Engineer: The target is a PIN family toxin component of a toxin-antitoxin system from Cytophagales.

Target sequence: MNQPTVLDTNTLVSTIILPRSVPARAYQKAIDRGELVVSESTLAELYDVLQRSKFDKYVSLEKRLFFYAELAEIAIHVPITHTSTACRDPKDNKFLELALSASASFIISGDSDLLILHPFQGVAILSPADYLLN

Starting minibinder sequence: QRRLSRREREERKARQLRKAFRKFKEALRAIMESGDDDGDGDDRLRKIREASKALLDAIAEILAQ

Predicted complex (target, then binder):
């Protein structure tokens, strides 16, 4: 695994909800390179968000959960060995902690609260569009 | 009984997690394929919840090792 890559929850949700979107292309790039990393906490958040009924009108629950299971089967599971409190929203610290624990090269996010932290301790924090240019 | 190294334990857990997620994916596939004939949305949701519980139980057991 040469450049471990973290995708935030919204980028992953956009992948299944909007499969022709820029976030979906970023997801496919990370998967094709075998570089997507996850933790217990980032997977738990994805699972919780994907179950929300507001998505029922776009993609059925079983298809959203199939995506989750496929992602979790393919991704590299990383135990958390680092802590961080750098995010303004404490819920987002899990992505920094995962990136540090995985020695990740990238965090991919459209969230300005994460993007403003770039570069973070050697981790590049990029939008999906910028990651695609890399 | 030889104790596994930290690396060996993490590799074993990773293999077990991958297998658990594969089983969940196959359970969901079966639900999606059978639903064309079923027409009972409550039964489909019940099966999804049952498969999800089995997955979460397996993950908890694996991570407790």
């Amino acid at each position: 695994m040469n450049q471990p890559t973290v995708l935030d929850t919204n980028t992953l949700v956009s992948t299944i909800i909007l499969p022709r979107s820029v976030p979906a292309r970023a997801y496919q790039k990370a998967i094709d390179r075998g570089e997507l990393v996850v933790s217990e906490s980032t997977l738990a958040e994805l699972y919780d968000v994907l179950q929300r009924s507001k998505f029922d009108k776009y993609v059925s629950l079983e298809k959203r959960l199939f995506f989750y299971a496929e992602l979790a089967e393919i991704a590299i599971h990383v135990p958390i060995t680092h802590t961080s409190t750098a995010c303004r929203d404490p819920k987002d610290n899990k992505f920094l902690e995962l990136a540090l624990s995985a020695s990740a090269s990238f965090i991919i996010s459209g969230d300005s609260d994460l993007l403003i932290l770039h570069p973070f301790q050697g981790v590049a924090i990029l939008s999906p569009a910028d990651y695609l240019l890399n | 009984q030889r104790r596994l190294s930290r690396r060996e334990r993490e590799e074993r857990k990773a293999r077990q997690l991958r297998k658990a997620f594969r089983k969940f994916k196959e359970a969901l596939r079966a639900i999606m394929e059978s639903g064309d004939d079923d027409g009972d949305g409550d039964d489909r949701l019940r099966k999804i919840r049952e498969a999800s519980k089995a997955l979460l139980d397996a993950i908890a057991e694996i991570l407790a090792q």

Analyst: All structures and binding effects here are computed rather than measured, so they may be mistaken.

Engineer: What does Arg22→Met do in the binder's first helix?

Analyst: It is predicted to be damaging. Arg22 lies against the target's Glu73 and forms a salt bridge with it, whereas the mutant has no reliable placement on the target. Methionine is long but uncharged, so it is probably a poorer partner for that carboxylate.

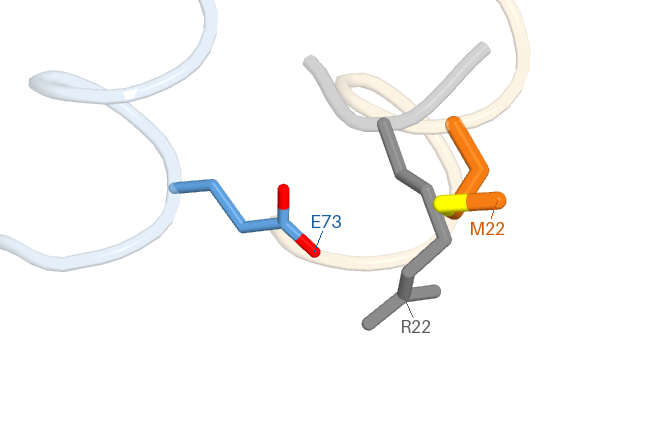
Arg22→Met is shown near the target's Glu73, with the old side chain gray, the new one orange and target residues blue. Only one of the repeated predictions is pictured each time, with dashes for its possible hydrogen bonds; some don't hold up in repeat predictions, and the text doesn't count them.

Engineer: How about Lys19→Glu + Phe21→His, both in that helix?

Analyst: The pair is predicted to be damaging, and the binding mode becomes uncertain. Lys19 has no consistent partner, but Phe21 nestles among the target's Leu43, Tyr68, Ala72, Glu73 and His77. A smaller, polar ring may suit that partly hydrophobic patch less well, though this mutant cannot separate that from the charge reversal at 19.

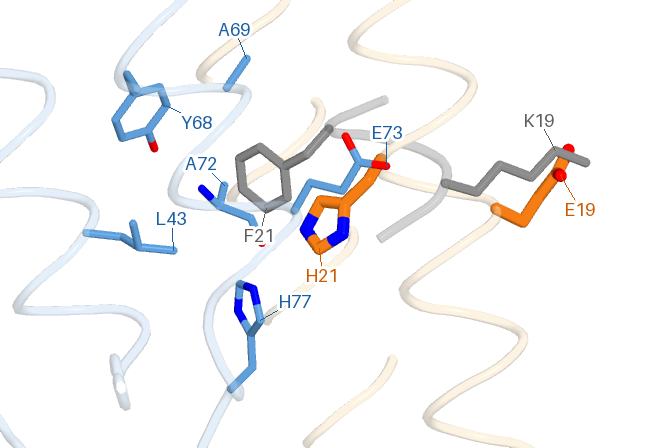
Lys19→Glu + Phe21→His is shown with the target's Leu43, Tyr68, Ala72, Glu73 and His77.

Engineer: And Arg18→Tyr?

Analyst: That swap is predicted to be damaging. Arg18, in the first helix, touches the target's Glu73 and hydrogen-bonds to its backbone. With tyrosine, no trustworthy complex emerges. A stiff, neutral ring may be unable to follow arginine's flexible reach to this acidic site.

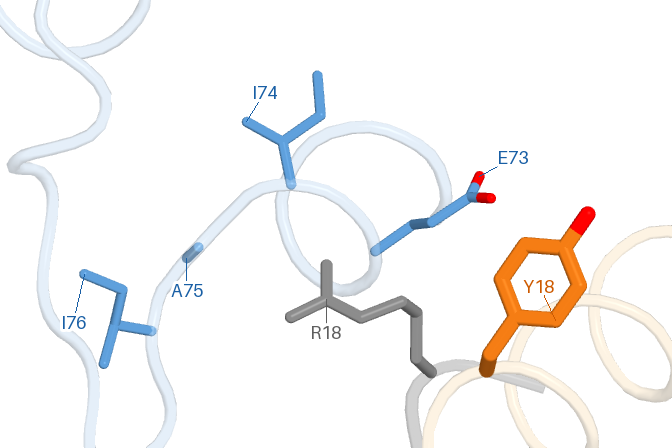
Arg18→Tyr is shown beside the target's Glu73, Ile74, Ala75 and Ile76.

Engineer: What happens with Arg6→Gly + Arg18→Phe?

Analyst: Together they are predicted to be damaging, with no dependable fit to the target. Phenylalanine's ring cannot supply Arg18's hydrogen bond, which is consistent with the tyrosine result. Arg6 has no lasting contact, but glycine could loosen the start of the helix, so either swap may contribute.

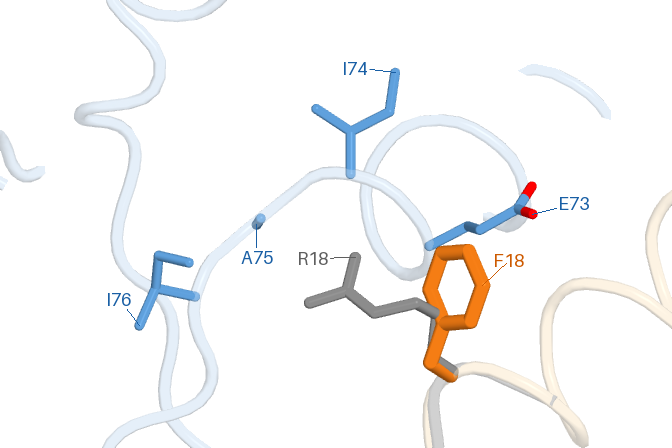
Arg18→Phe, overlaid on the earlier design's pose, is shown with the target's Glu73, Ile74, Ala75 and Ile76.

Engineer: What about Phe21→Leu by itself?

Analyst: Leucine there is predicted to be damaging, leaving the binder's position unresolved. Phe21 spans the target's patch from Leu43 and Tyr68 to His77. Since leucine is also hydrophobic, I infer that the site needs the size and flat face of the phenyl ring as well.

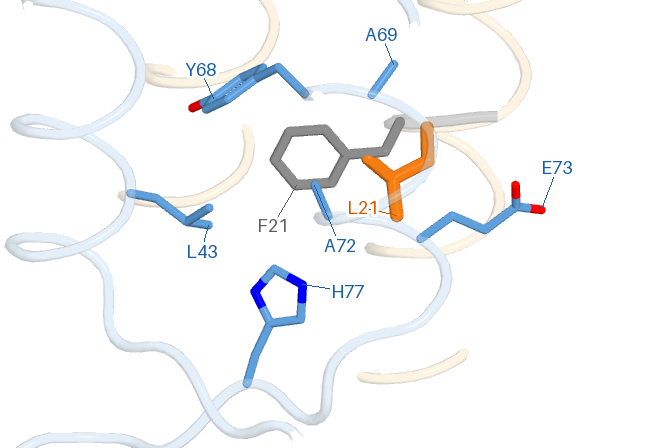
Phe21→Leu is shown among the target's Leu43, Tyr68, Ala72, Glu73 and His77.

Engineer: How does Arg22→Asn + Leu56→Ile fare?

Analyst: This mutant is predicted to be damaging and cannot be placed with confidence. Asparagine is short and neutral, so it cannot reproduce Arg22's salt bridge to the target's Glu73. In the second helix, Leu56 rests against the target's Tyr47, and isoleucine's different branching might disturb that. Their separate effects are unknown.

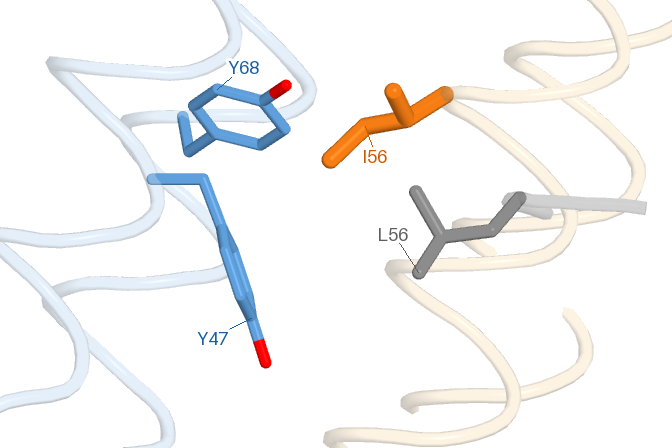
Leu56→Ile is shown near the target's Tyr47 and Tyr68.

Engineer: And Arg29→Gln + Met32→Ile, further along the first helix?

Analyst: The combination is predicted to be advantageous and becomes the current lead. The partners stay the same: Gln29 meets the target's Phe66, and Ile32 meets its Glu62, Lys63 and Phe66. The contacts therefore don't explain the gain. A more rigid hydrophobic side chain against Phe66 might help, as might less positive charge near the target's Lys63, but neither swap can be credited alone.

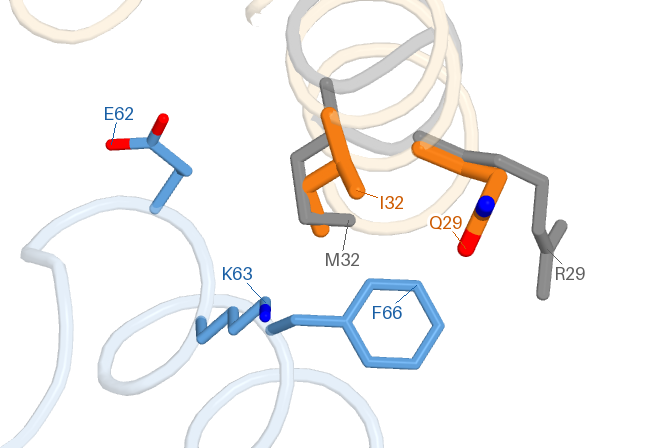
Arg29→Gln + Met32→Ile is shown with the target's Glu62, Lys63 and Phe66.

Engineer: From that lead, what does Gln29→Leu do?

Analyst: It is predicted to be severely damaging. Leucine still touches the target's Phe66, while the binder's Phe21 loses contact with the target's Glu73. That hardly accounts for so large a drop. Position 29 may be partly exposed and better suited to a polar tip, despite its aromatic neighbor. Gln29 stays.

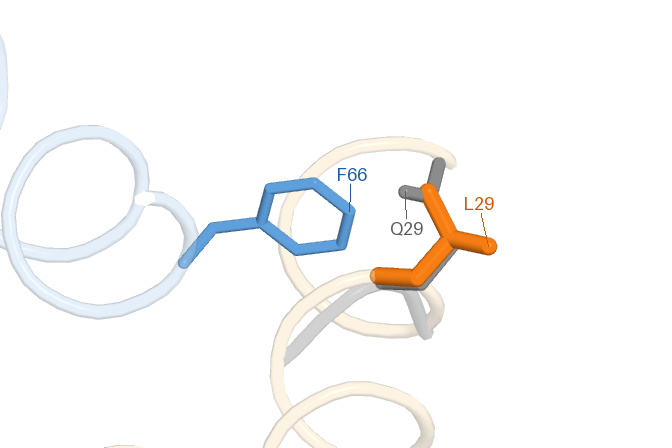
Gln29→Leu is shown next to the target's Phe66.

Engineer: What is the prediction for Lys25→Gly + Ile48→Pro?

Analyst: These swaps are predicted to be highly damaging, and no credible binding mode remains. In the lead, Lys25 runs along the target's Phe66, Ala69 and Glu70 and makes a salt bridge with Glu73. Ile48, in the second helix, covers the target's Leu61 and Glu62. Glycine removes a side chain and proline tends to break helices, so both the interface and the fold could suffer.

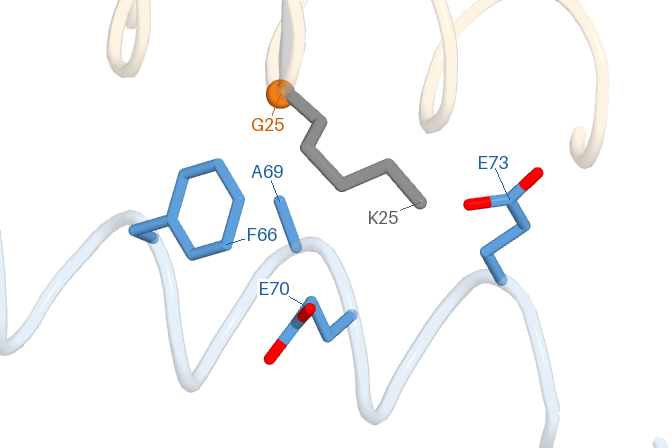
Lys25→Gly, superimposed on the earlier design's pose, is shown with the target's Phe66, Ala69, Glu70 and Glu73.

Engineer: How about Ser52→Gln in the second helix?

Analyst: Glutamine is predicted to be advantageous, making this mutant the current lead. Serine offers only a hydrogen bond to the target's Tyr47. Glutamine bonds to both Tyr47 and the target's Gln51, and also lies against Tyr47 and Leu65. Its longer reach apparently outweighs two losses: the binder's Phe21 leaves the target's Leu43, and the binder's Leu63 leaves the target's Glu40.

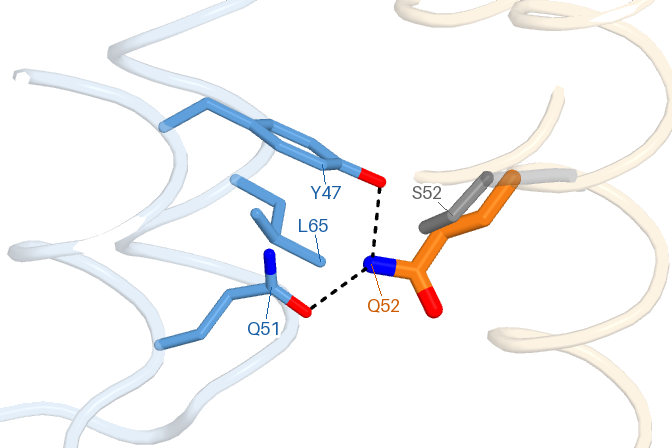
Ser52→Gln is shown with the target's Tyr47, Gln51 and Leu65.

Engineer: What does Phe21→His do alone in this lead?

Analyst: On its own it is predicted to be severely damaging. Phe21 here touches the target's Tyr68, Ala72, Glu73 and His77, while the histidine mutant finds no convincing placement. So the swap does harm without Lys19→Glu. Taken with the leucine result, this suggests the site wants a ring that is both large and nonpolar.

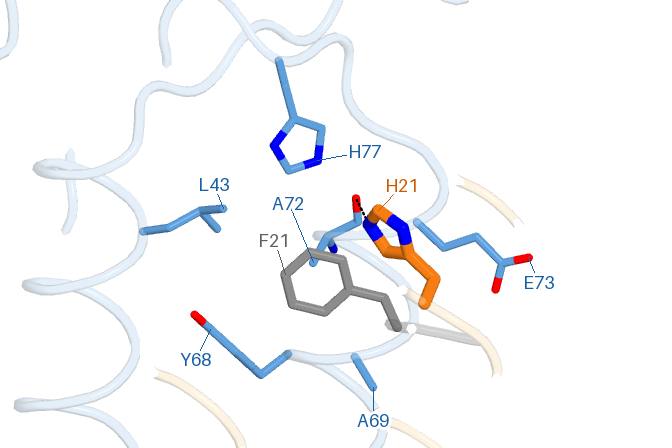
Phe21→His is shown among the target's Leu43, Tyr68, Ala72, Glu73 and His77.

Engineer: And Leu28→Ile, in the first helix?

Analyst: This swap is predicted to be advantageous and joins the current lead. Both side chains meet the target's Glu62, Leu65 and Phe66, but contacts shift elsewhere. The binder's Phe21 and Leu63 regain the target's Leu43 and Glu40, respectively, and its Glu10 reaches the target's Pro79. Meanwhile, the binder's Phe24 and Ile48 let go of the target's Tyr68 and Glu62. Branching closer to the backbone may seat the helix a little differently.

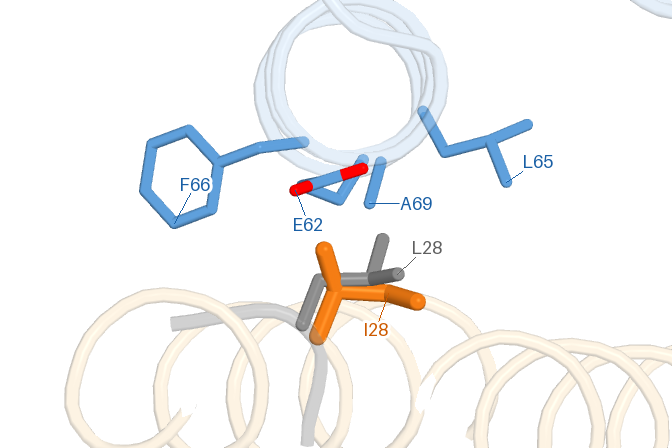
Leu28→Ile is shown with the target's Glu62, Leu65, Phe66 and Ala69.

Engineer: What comes of Ile32→Gln + Ile48→Lys?

Analyst: The pair is predicted to be very damaging, with no reliable docked arrangement. Ile32 sits against the target's Glu62, Lys63 and Phe66, and Ile48 against its Leu61. Polar and charged replacements probably cover Phe66 and Leu61 poorly, although I can't say which matters more.

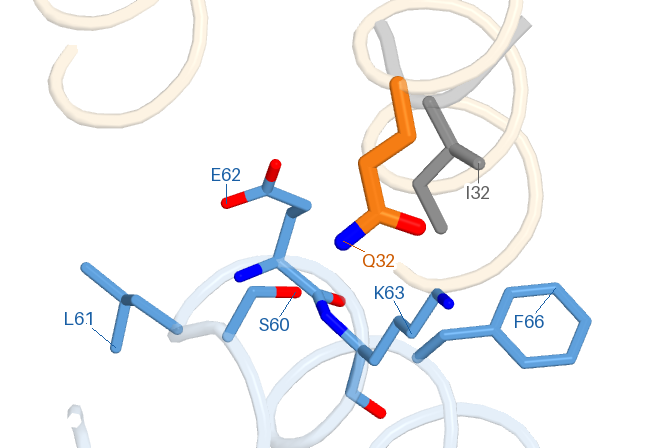
Ile32→Gln, laid over the earlier design's pose, is shown with the target's Leu61, Glu62, Lys63 and Phe66.

Engineer: How does Arg44→Gly in the second helix compare?

Analyst: Glycine there is predicted to be damaging. Arg44's salt bridge with the target's Glu62 disappears with nothing replacing it, and the binder's Ile32 slips off the target's Phe66. The charge pair may hold this end of the interface in place, though glycine could also weaken the helix.

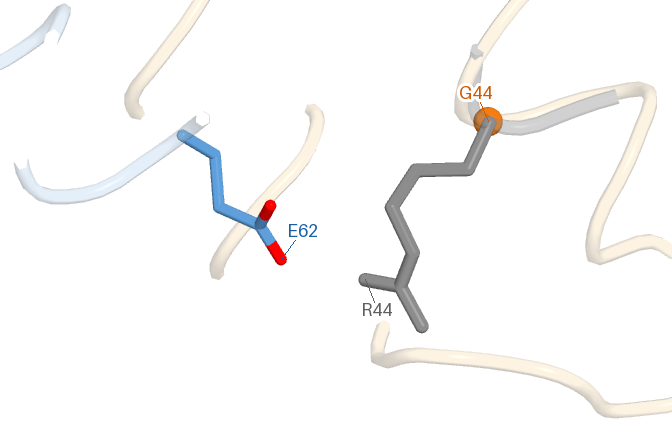
Arg44→Gly is shown near the target's Glu62.

Engineer: What about Phe24→Val + Arg44→Asn?

Analyst: That mutant is predicted to be severely damaging, and where it would sit is unclear. Phe24, in the first helix, covers the target's Leu65 and Ala69, where the smaller valine would probably leave a gap. Asparagine, like glycine, cannot form a salt bridge with the target's Glu62. The drop is larger than with Arg44→Gly, but valine's share is not isolated.

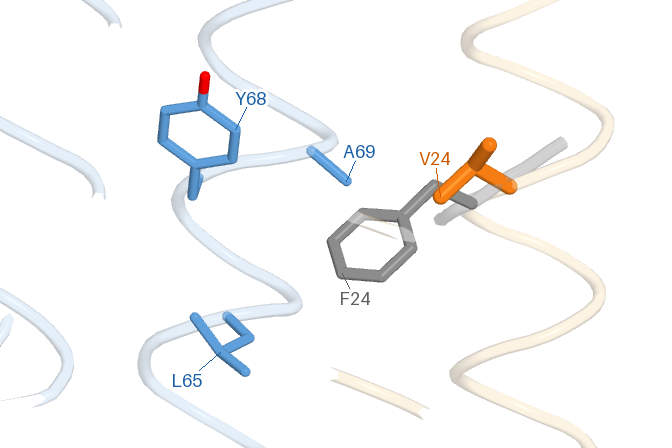
Phe24→Val is shown with the target's Leu65, Tyr68 and Ala69.

Engineer: And Glu10→Lys, early in the first helix?

Analyst: The charge reversal is predicted to be highly damaging. Both side chains touch the target's Pro79, in a loop, so the contacts offer no explanation. One possibility is that glutamate stabilizes this arginine-rich stretch of the binder, while lysine adds repulsion.

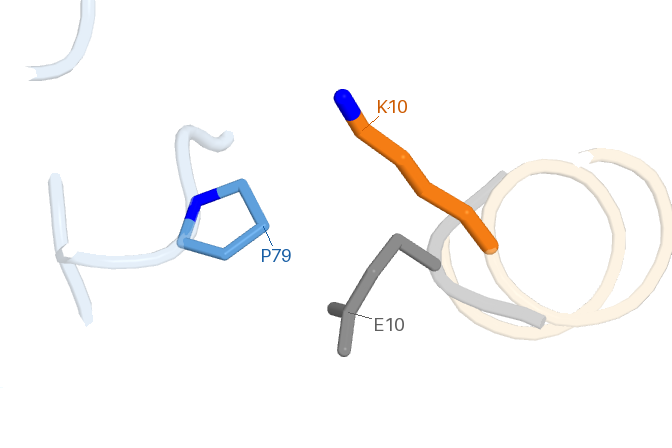
Glu10→Lys is shown beside the target's Pro79.

Engineer: What does Arg22→Gln do?

Analyst: It is predicted to be severely damaging, with no dependable complex. In the current lead, Arg22 still touches the target's Glu73, though without its original salt bridge. Glutamine, methionine and asparagine all lack arginine's charge and full reach, so those features probably matter near this acidic residue even without a direct bridge.

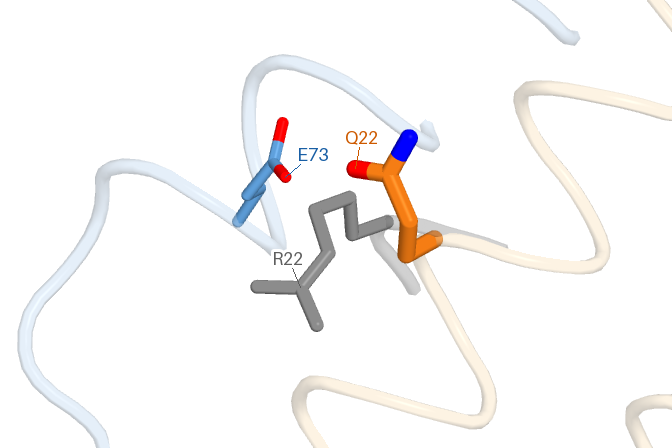
Arg22→Gln is shown near the target's Glu73.

Engineer: Which design is best overall?

Analyst: The one carrying Leu28→Ile + Arg29→Gln + Met32→Ile + Ser52→Gln. It is predicted to be far better than the starting design, and its modelled interface is confident.

Final sequence: QRRLSRREREERKARQLRKAFRKFKEAIQAIIESGDDDGDGDDRLRKIREAQKALLDAIAEILAQ

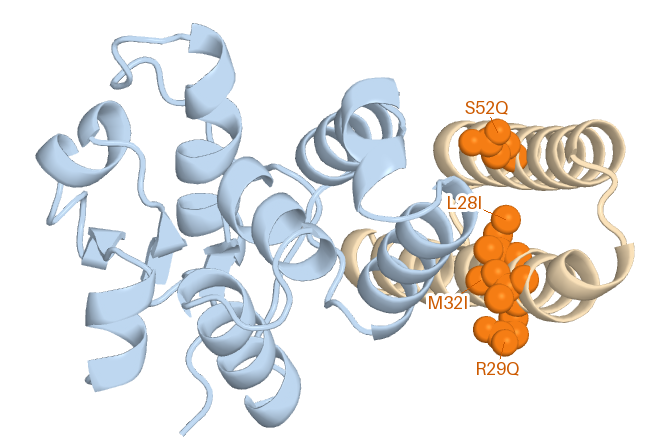
The whole final complex is shown with the target pale blue, the binder pale orange and side chains that differ from the start as orange spheres.

Engineer: So what does this target want from a binder?

Analyst: The predictions favor a hydrophobic stripe along the binder's first helix. Phe21 fills the target's patch around Leu43, Tyr68 and His77, Phe24 covers the target's Leu65 and Ala69, and isoleucines at 28 and 32 meet the target's Phe66. From the second helix, Ile48 covers the target's Leu61.

Around that stripe, they favor long, positive side chains facing the target's glutamates: Arg18, Arg22 and Lys25 at Glu73, and Arg44 at Glu62. Glutamine suits binder position 52, where it hydrogen-bonds to the target's Tyr47 and Gln51, and also position 29. The evidence for binder positions 24, 25, 32 and 48 is less direct, since they change only in paired swaps.

The predictions argue against leucine or histidine at binder position 21, aromatic rings at 18, neutral replacements at 22 or 44, leucine at 29 and lysine at 10. Glycine or proline within the contacting helices also looks best avoided.